Editing a minibinder against a Rhodococcus histidine kinase

The target is a histidine kinase from Rhodococcus coprophilus, possibly just one domain of it.

Target sequence: MAALIALGDSVRSRRALRDEMVRREQSARLEREREAASRVEHERLQIARDLHDLLAHTVSVISLHTDVASESLDDDPAPAHRSLSAVRDSCSRAVSELHATVEALRSPRRQHSRQWWMRPRTGWSRRP

Starting binder: DPADEAEEILEDSLNDALDAMTEAIDNHDDDDDDDDDTSIIISTATGNITSAIFKAMELIFLYLS

Predicted complex (target, then binder):
């Protein structure tokens, strides 16, 4: 009698432990998935903030140097051309950083899987 | 794709505005020309750049949504 009761308790105890271990594994898996999704969302928001700051800085550079160019309208155009050269450099950097940011936002897994030259960008060439 | 549109709009608008401002400065010293005409061209091109930047930001927000 006592041995059969002890065996029954041991079997129930092992089943209960196994069930608890399964529940812990499922809960840990769900927690890891939630954390990963939270990290992805935080990263995307940070990238968008960095892009916004870059474009706002670019507007400030353009405004500064176009004001300088307008004030430099006299017989010597060299100061105005230097200011426009600074604007062109800032715009070039902004376009390059926008491209890199867009690729990062699409998918980290796909960031380098499709090359930009495979897109029909030249078919939409600038207007004459 | 809003992201591709943002890239194209920004690049095209910036290059067009810079070219317009450069030409306006190069032509400024013609006889009988006025500083006001050149300043208007520069101001218009600056406004076009600003509008293109805000449009690109709008398209990026659509992409993130």
């Amino acid at each position: 009698m006592a041995a059969l009761i002890a065996l029954g308790d041991s079997v129930r105890s092992r089943r209960a432990l196994r069930d608890e271990m399964v529940r812990r594994e499922q809960s840990a898996r769900l927690e890891r998935e939630r954390e990963a999704a939270s990290r992805v969302e935080h990263e995307r928001l940070q990238i968008a903030r960095d892009l916004h700051d870059l474009l706002a800085h670019t507007v400030s550079v353009i405004s500064l140097h176009t004001d300088v160019a307008s004030e430099s309208l006299d017989d010597d155009p060299a100061p105005a051309h230097r200011s426009l050269s600074a604007v062109r450099d800032s715009c070039s950097r902004a376009v390059s950083e926008l491209h890199a940011t867009v690729e990062a936002l699409r998918s980290p897994r796909r960031q380098h899987s499709r090359q930009w030259w495979m897109r029909p960008r030249t078919g939409w060439s600038r207007r004459p | 794709d809003p992201a591709d549109e943002a890239e194209e709009i920004l690049e095209d608008s910036l290059n067009d505005a810079l070219d317009a401002m450069t030409e306006a400065i190069d032509n400024h010293d013609d006889d009988d020309d006025d500083d006001d005409d050149t300043s208007i061209i520069i101001s218009t091109a600056t406004g076009n750049i600003t509008s293109a930047i805000f449009k690109a930001m709008e398209l990026i927000f659509l992409y993130l949504s």

All structures and binding changes here are a computer model's predictions, and none has been measured.

What does E8F, an aromatic ring in place of an acid on the binder's first helix, do? It is computed to make essentially no difference. Neither Glu8 nor Phe8 keeps in contact with the target, so the ring probably has no surface to bury itself against. The starting design remains the reference, the best binder so far.

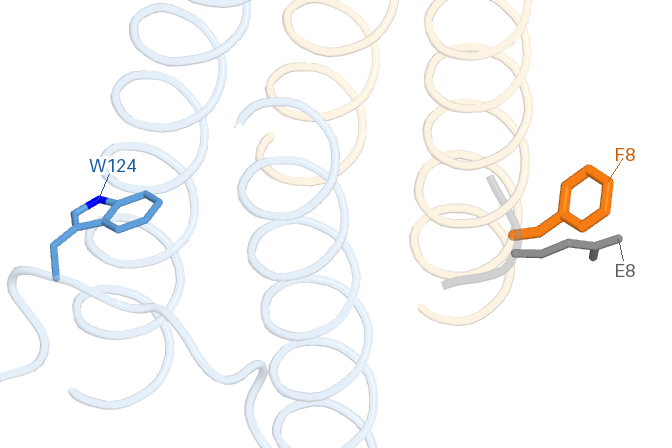
E8F near the target's Trp124, with the old side chain in gray, the new one in orange and target residues in blue. Only one of the repeated predictions is pictured each time, with dashes for its possible hydrogen bonds; the description keeps to bonds found in a majority of the models.

How does the first helix take two tryptophans, D4W/L18W? The pair is computed to be strongly unfavorable and is dropped. In the reference, the binder's Asp4 forms a salt bridge with the target's Arg106, while its Leu18 rests against the target's Val87, Arg88 and Cys91. The candidate cannot be placed reliably on the target. The lost charge, the extra bulk or both could be responsible.

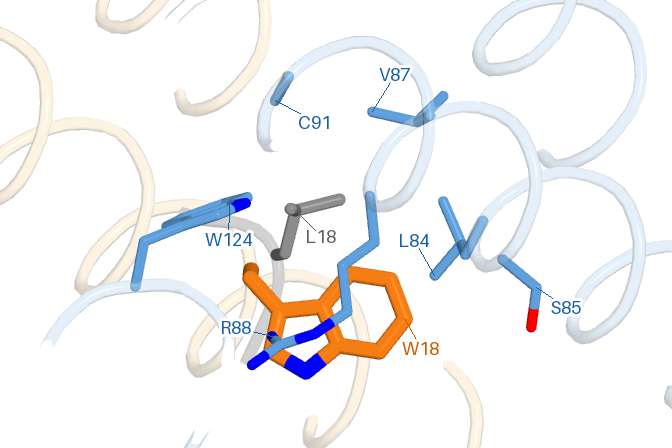
L18W with the target's Leu84, Val87, Arg88 and Cys91.

What about T22N, an amide on the same helix? The computed effect is neutral. The binder's Thr22 only grazes the target's His81, Leu84 and Arg88, whereas Asn22 lies against His81 and hydrogen-bonds to it. Elsewhere, the binder's Leu18 leaves the target's Cys91, and its Asp30 comes near the like-charged target residue Asp75. Such shifts may offset the new bond, and the reference stands.

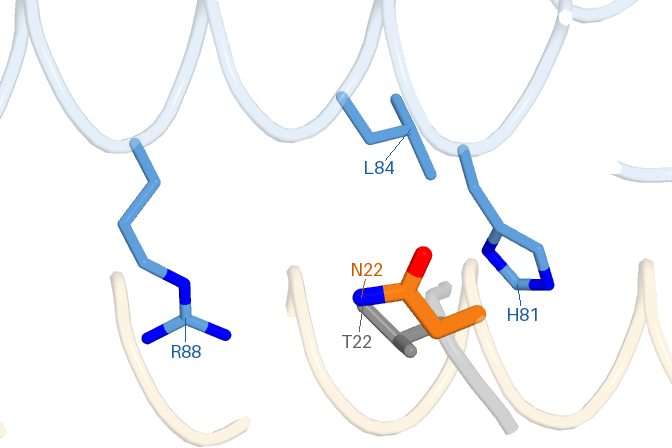
T22N with the target's His81, Leu84 and Arg88.

Does removing a negative charge from the first helix with D12Q matter? Predicted binding hardly moves. The binder's Asp12 has no lasting partner on the target, and Gln12 finds none either, so the edit is left behind.

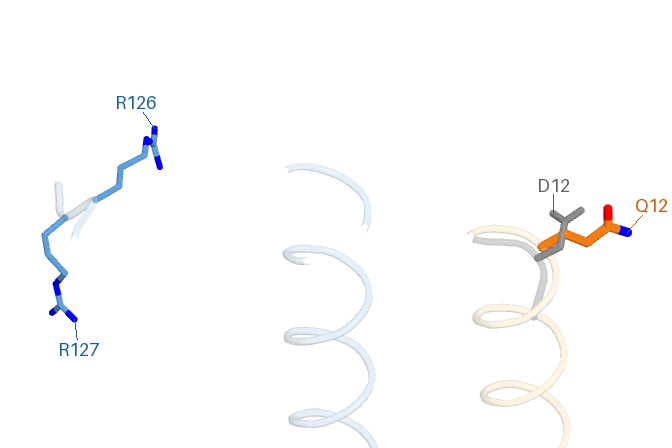
D12Q near the target's Arg126 and Arg127.

What happens when E11K reverses the charge next door? The candidate is computed to be level with the reference and does not replace it. The binder's Glu11 and Lys11 both lean on the target's Val95. That contact probably uses the hydrocarbon stem they share, leaving the charge at the tip with little to do.

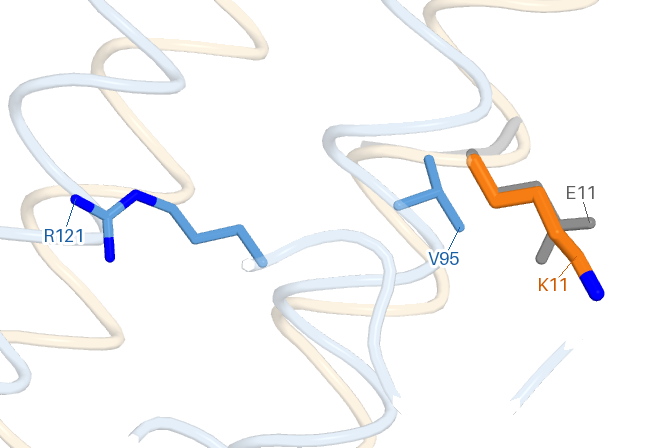
E11K with the target's Val95 and Arg121.

How does D29N, in the loop between the binder's helices, fare? It too is computed to be neutral and is not kept. Acid and amide are nearly the same shape, and neither engages the target consistently from this position.

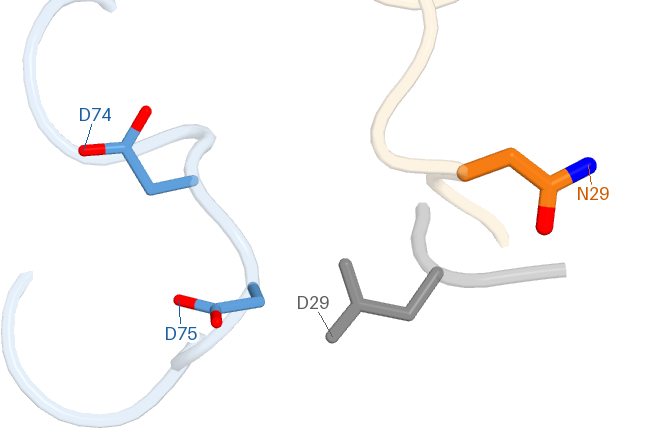
D29N near the target's Asp74 and Asp75.

What does a hydrophobic residue on the binder's second helix, D35L, bring? No real change is predicted. The binder's Asp35 just brushes the target's Leu73, but Leu35 makes no lasting contact at all. A nonpolar side chain generally needs something to cover, and this one is not carried forward.

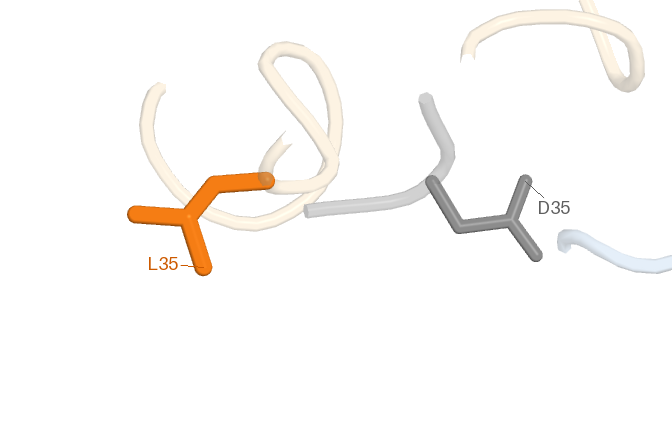
D35L, with the old binder laid onto the new pose and no target residue close enough to draw.

What if the asparagine returns alongside a glutamine on the first helix, as L14Q/T22N? The computed result is another tie, leaving the reference unchanged. The binder's Gln14 touches the target's Cys91 just as Leu14 does. Its Asn22 again hydrogen-bonds to the target's His81 and now also meets Leu84, while its Leu18 again loses Cys91. Since T22N alone is neutral, position 14 appears to tolerate a polar side chain.

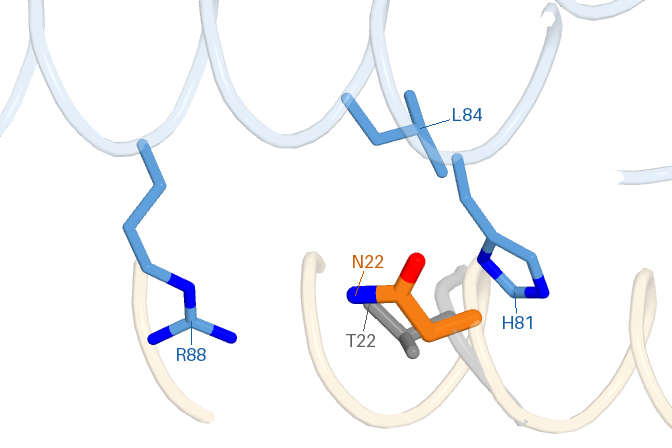
T22N with the target's His81, Leu84 and Arg88.

How does one edit on each helix, L18Y/I42M, turn out? Together they are computed to be neutral, and neither is kept. The binder's Tyr18 trades the target's Val87 and Cys91 for Leu84 while staying on Arg88, and the salt bridge from the binder's Asp19 to Arg88 disappears. Met42 takes over Ile42's contact with the target's Thr66. In this pairing, at least, position 18 has room for a ring.

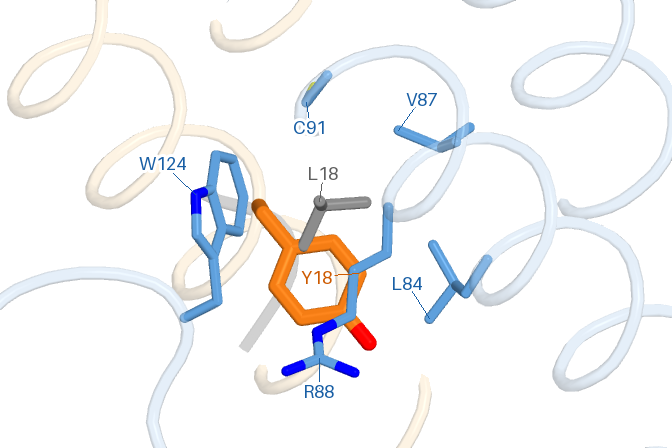
L18Y with the target's Leu84, Val87, Arg88 and Cys91.

What comes of two valines, L18V/T22V? Predicted binding stays about where it is, and so does the reference. The binder's shorter Val18 keeps only the target's Arg88, giving up Val87 and Cys91. Val22, like the threonine it replaces, merely skims the target. Leucine's full reach at position 18 thus seems dispensable here.

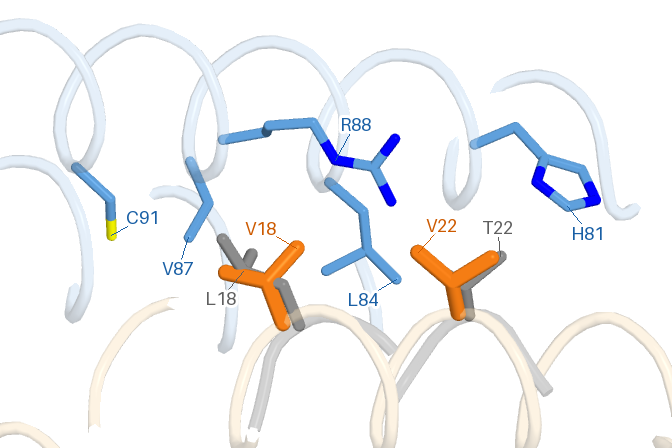
L18V/T22V with the target's His81, Leu84, Val87, Arg88 and Cys91.

And L18H on its own? This edit is computed to be unfavorable and is discarded. The binder's His18 leaves the target's Val87 and Cys91, sits against Leu84 and Arg88, and hydrogen-bonds to the Leu84 backbone. The binder's Asp19 loses its salt bridge. The neutral tyrosine candidate shows much the same losses, so they cannot be the whole explanation. Histidine's more polar ring may be costlier to bury here than leucine, valine or tyrosine.

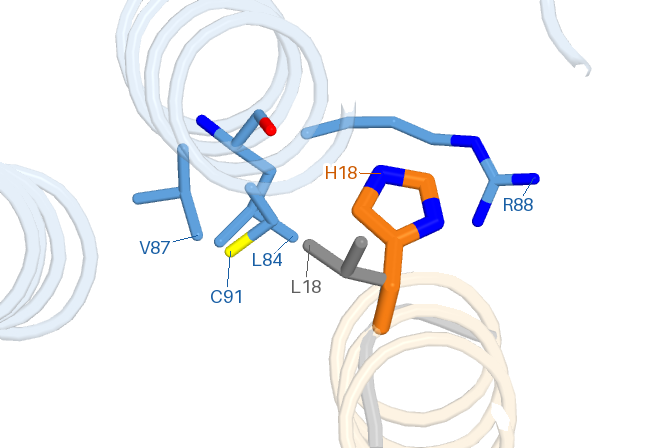
L18H with the target's Leu84, Val87, Arg88 and Cys91.

What follows from A3K/D19E, which lengthens two side chains on the first helix? The computed effect is heavily unfavorable, so the reference holds. There, the binder's Ala3 sits against the target's Val102 and its Asp19 pairs with the target's Arg88. The candidate has no dependable modelled arrangement. Lysine might crowd Val102 or repel the target's nearby Arg106, but its effect cannot be separated from the glutamate's.

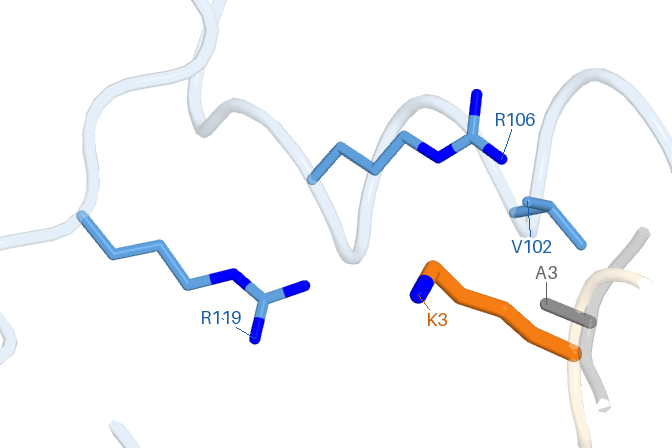
A3K with the target's Val102, Arg106 and Arg119.

How does the second helix respond to two new charges, S39K/T46D? The pair is computed to be strongly favorable and becomes the reference. The binder's Ser39 scarcely reaches the target's Ser70 and Leu73, but Lys39 lies against both. Likewise, the binder's Thr46 only skims the target's Ile62 and Thr66, whereas Asp46 settles onto Thr66.

Neither new residue forms a salt bridge with the target, so closer fit along this partly polar stretch is a plausible explanation, though neither edit can be credited alone. The first helix adjusts too: the binder's Thr22 meets the target's Leu84 and hydrogen-bonds to Arg88, while its Asp19 and Asp26 lose their links to the target's Arg88 and His81, respectively.

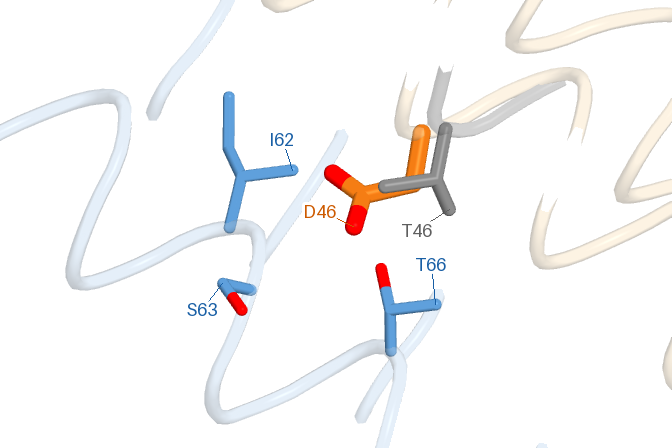
T46D with the target's Ile62, Ser63 and Thr66.

With those edits in place, what does D35H do? It is computed to leave binding about the same and is not adopted. In the new reference, the binder's Asp35 sits close to the target's Asp74, a meeting of like charges. His35 replaces that with direct contact and a hydrogen bond. The chemistry looks better matched, and the contacts do not explain the flat result.

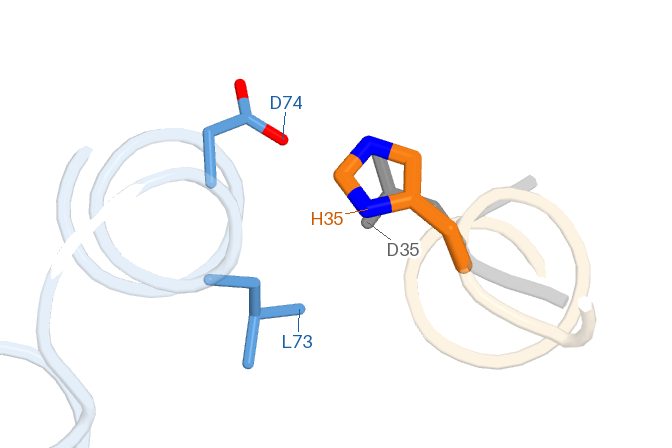
D35H with the target's Leu73 and Asp74.

What about a larger side chain on each helix, I25Y/T50M? This candidate is computed to be very unfavorable and is dropped. In the reference, the binder's Ile25 touches the target's Leu84, while Tyr25 spreads over Leu73, Pro77, Ala80 and His81 as well. The binder's Met50 presses on the target's Val59, which Thr50 only grazes. Meanwhile the binder's Thr22 loses the target's Leu84 and Arg88, and its Asp19 regains Arg88. The added bulk may disturb how the helices sit, but the broader contacts alone would not suggest such a setback.

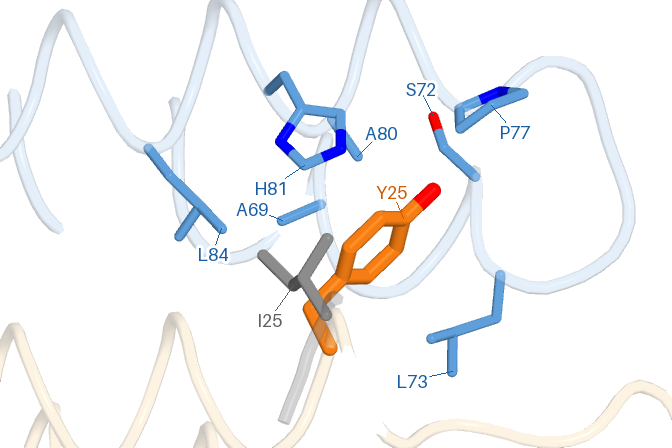
I25Y with the target's Leu73, Pro77, Ala80, His81 and Leu84.

How does M57E, an acid in place of a nonpolar residue on the second helix, compare? It is computed to be favorable, and the candidate takes over as the reference. The binder's Met57 rests on the target's His52 and Leu55. Glu57 keeps both contacts and adds a hydrogen bond to His52, so its stem probably stands in for methionine while its tip satisfies the histidine. The binder's Asp46 also gains a hydrogen bond to the target's Ser63, although its Ala3 and Glu7 withdraw from the target's Val102.

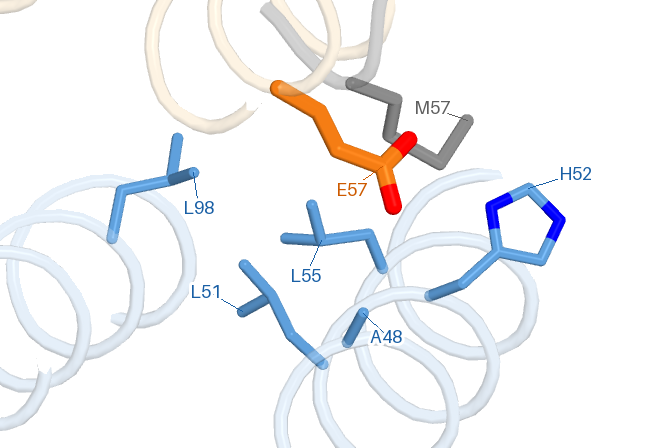
M57E with the target's Leu51, His52 and Leu55.

What does D29E/I42L, a longer acid in the loop and a different branching on the second helix, produce? The computed change is unfavorable, and neither edit is kept. Where the binder's Asp29 has no regular partner, Glu29 reaches the target's Pro77 and hydrogen-bonds to His81. The binder's Leu42 abandons the target's Thr66, which Ile42 covers, for Ala69 and Ser70. Farther along, the binder's Ile53 loses the target's Ala94, and its Phe54 loses His52 and Leu55. A loosened second helix may outweigh the new loop contacts, though either edit could be the cause.

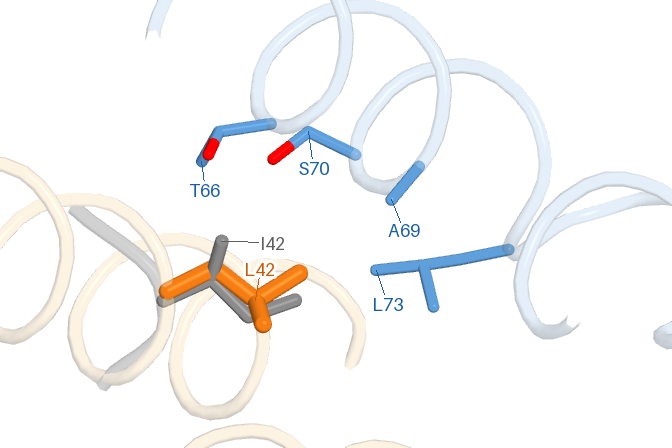
I42L with the target's Thr66, Ala69, Ser70 and Leu73.

The best design overall carries S39K/T46D/M57E. It is computed to be far more favorable than the start, and its interface is predicted with confidence.

Final binder: DPADEAEEILEDSLNDALDAMTEAIDNHDDDDDDDDDTKIIISTADGNITSAIFKAEELIFLYLS

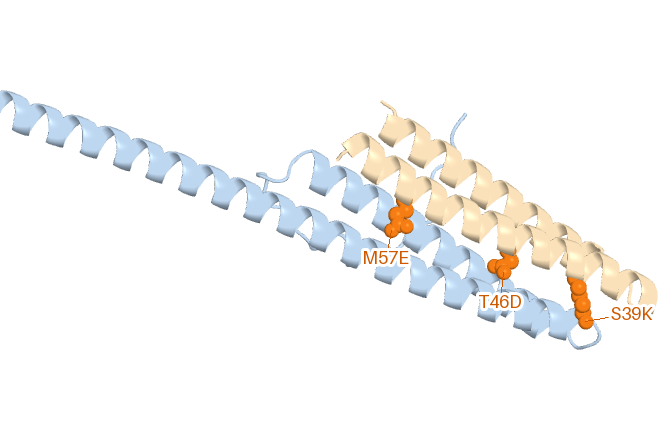
The final complex, with the target in pale blue, the binder in pale orange and side chains that differ from the start as orange spheres.

For this target, the predictions favor two helices with a largely nonpolar contact face and well-placed polar partners. On the binder's first helix, Asp1 just before it and Asp4 pair with the target's Arg106, and Glu7 hydrogen-bonds to the target's His99. The binder's Leu10, Leu14, Leu18, Met21 and Ile25 follow the target from Val95 back to Ala80. On the second helix, the binder's Ile42 covers the target's Thr66, and its Ile49, Ile53, Phe54, Ile60, Phe61 and Leu64 meet a hydrophobic stretch that includes the target's Leu51, Leu55, Val59, Ile62, Leu98, Val102 and Leu105.

The computed gains all come from the second helix. They favor lysine at binder position 39, against the target's Ser70 and Leu73, together with aspartate at 46, by the target's Ser63 and Thr66, and then glutamate at 57 for the target's His52. The edits tried at binder positions 8, 11, 12 and 35 make little predicted difference. The predictions argue against histidine at 18, against the enlarging pairs D4W/L18W, A3K/D19E and I25Y/T50M, and against D29E/I42L, whose extra hydrogen bond comes with lost contacts along the second helix.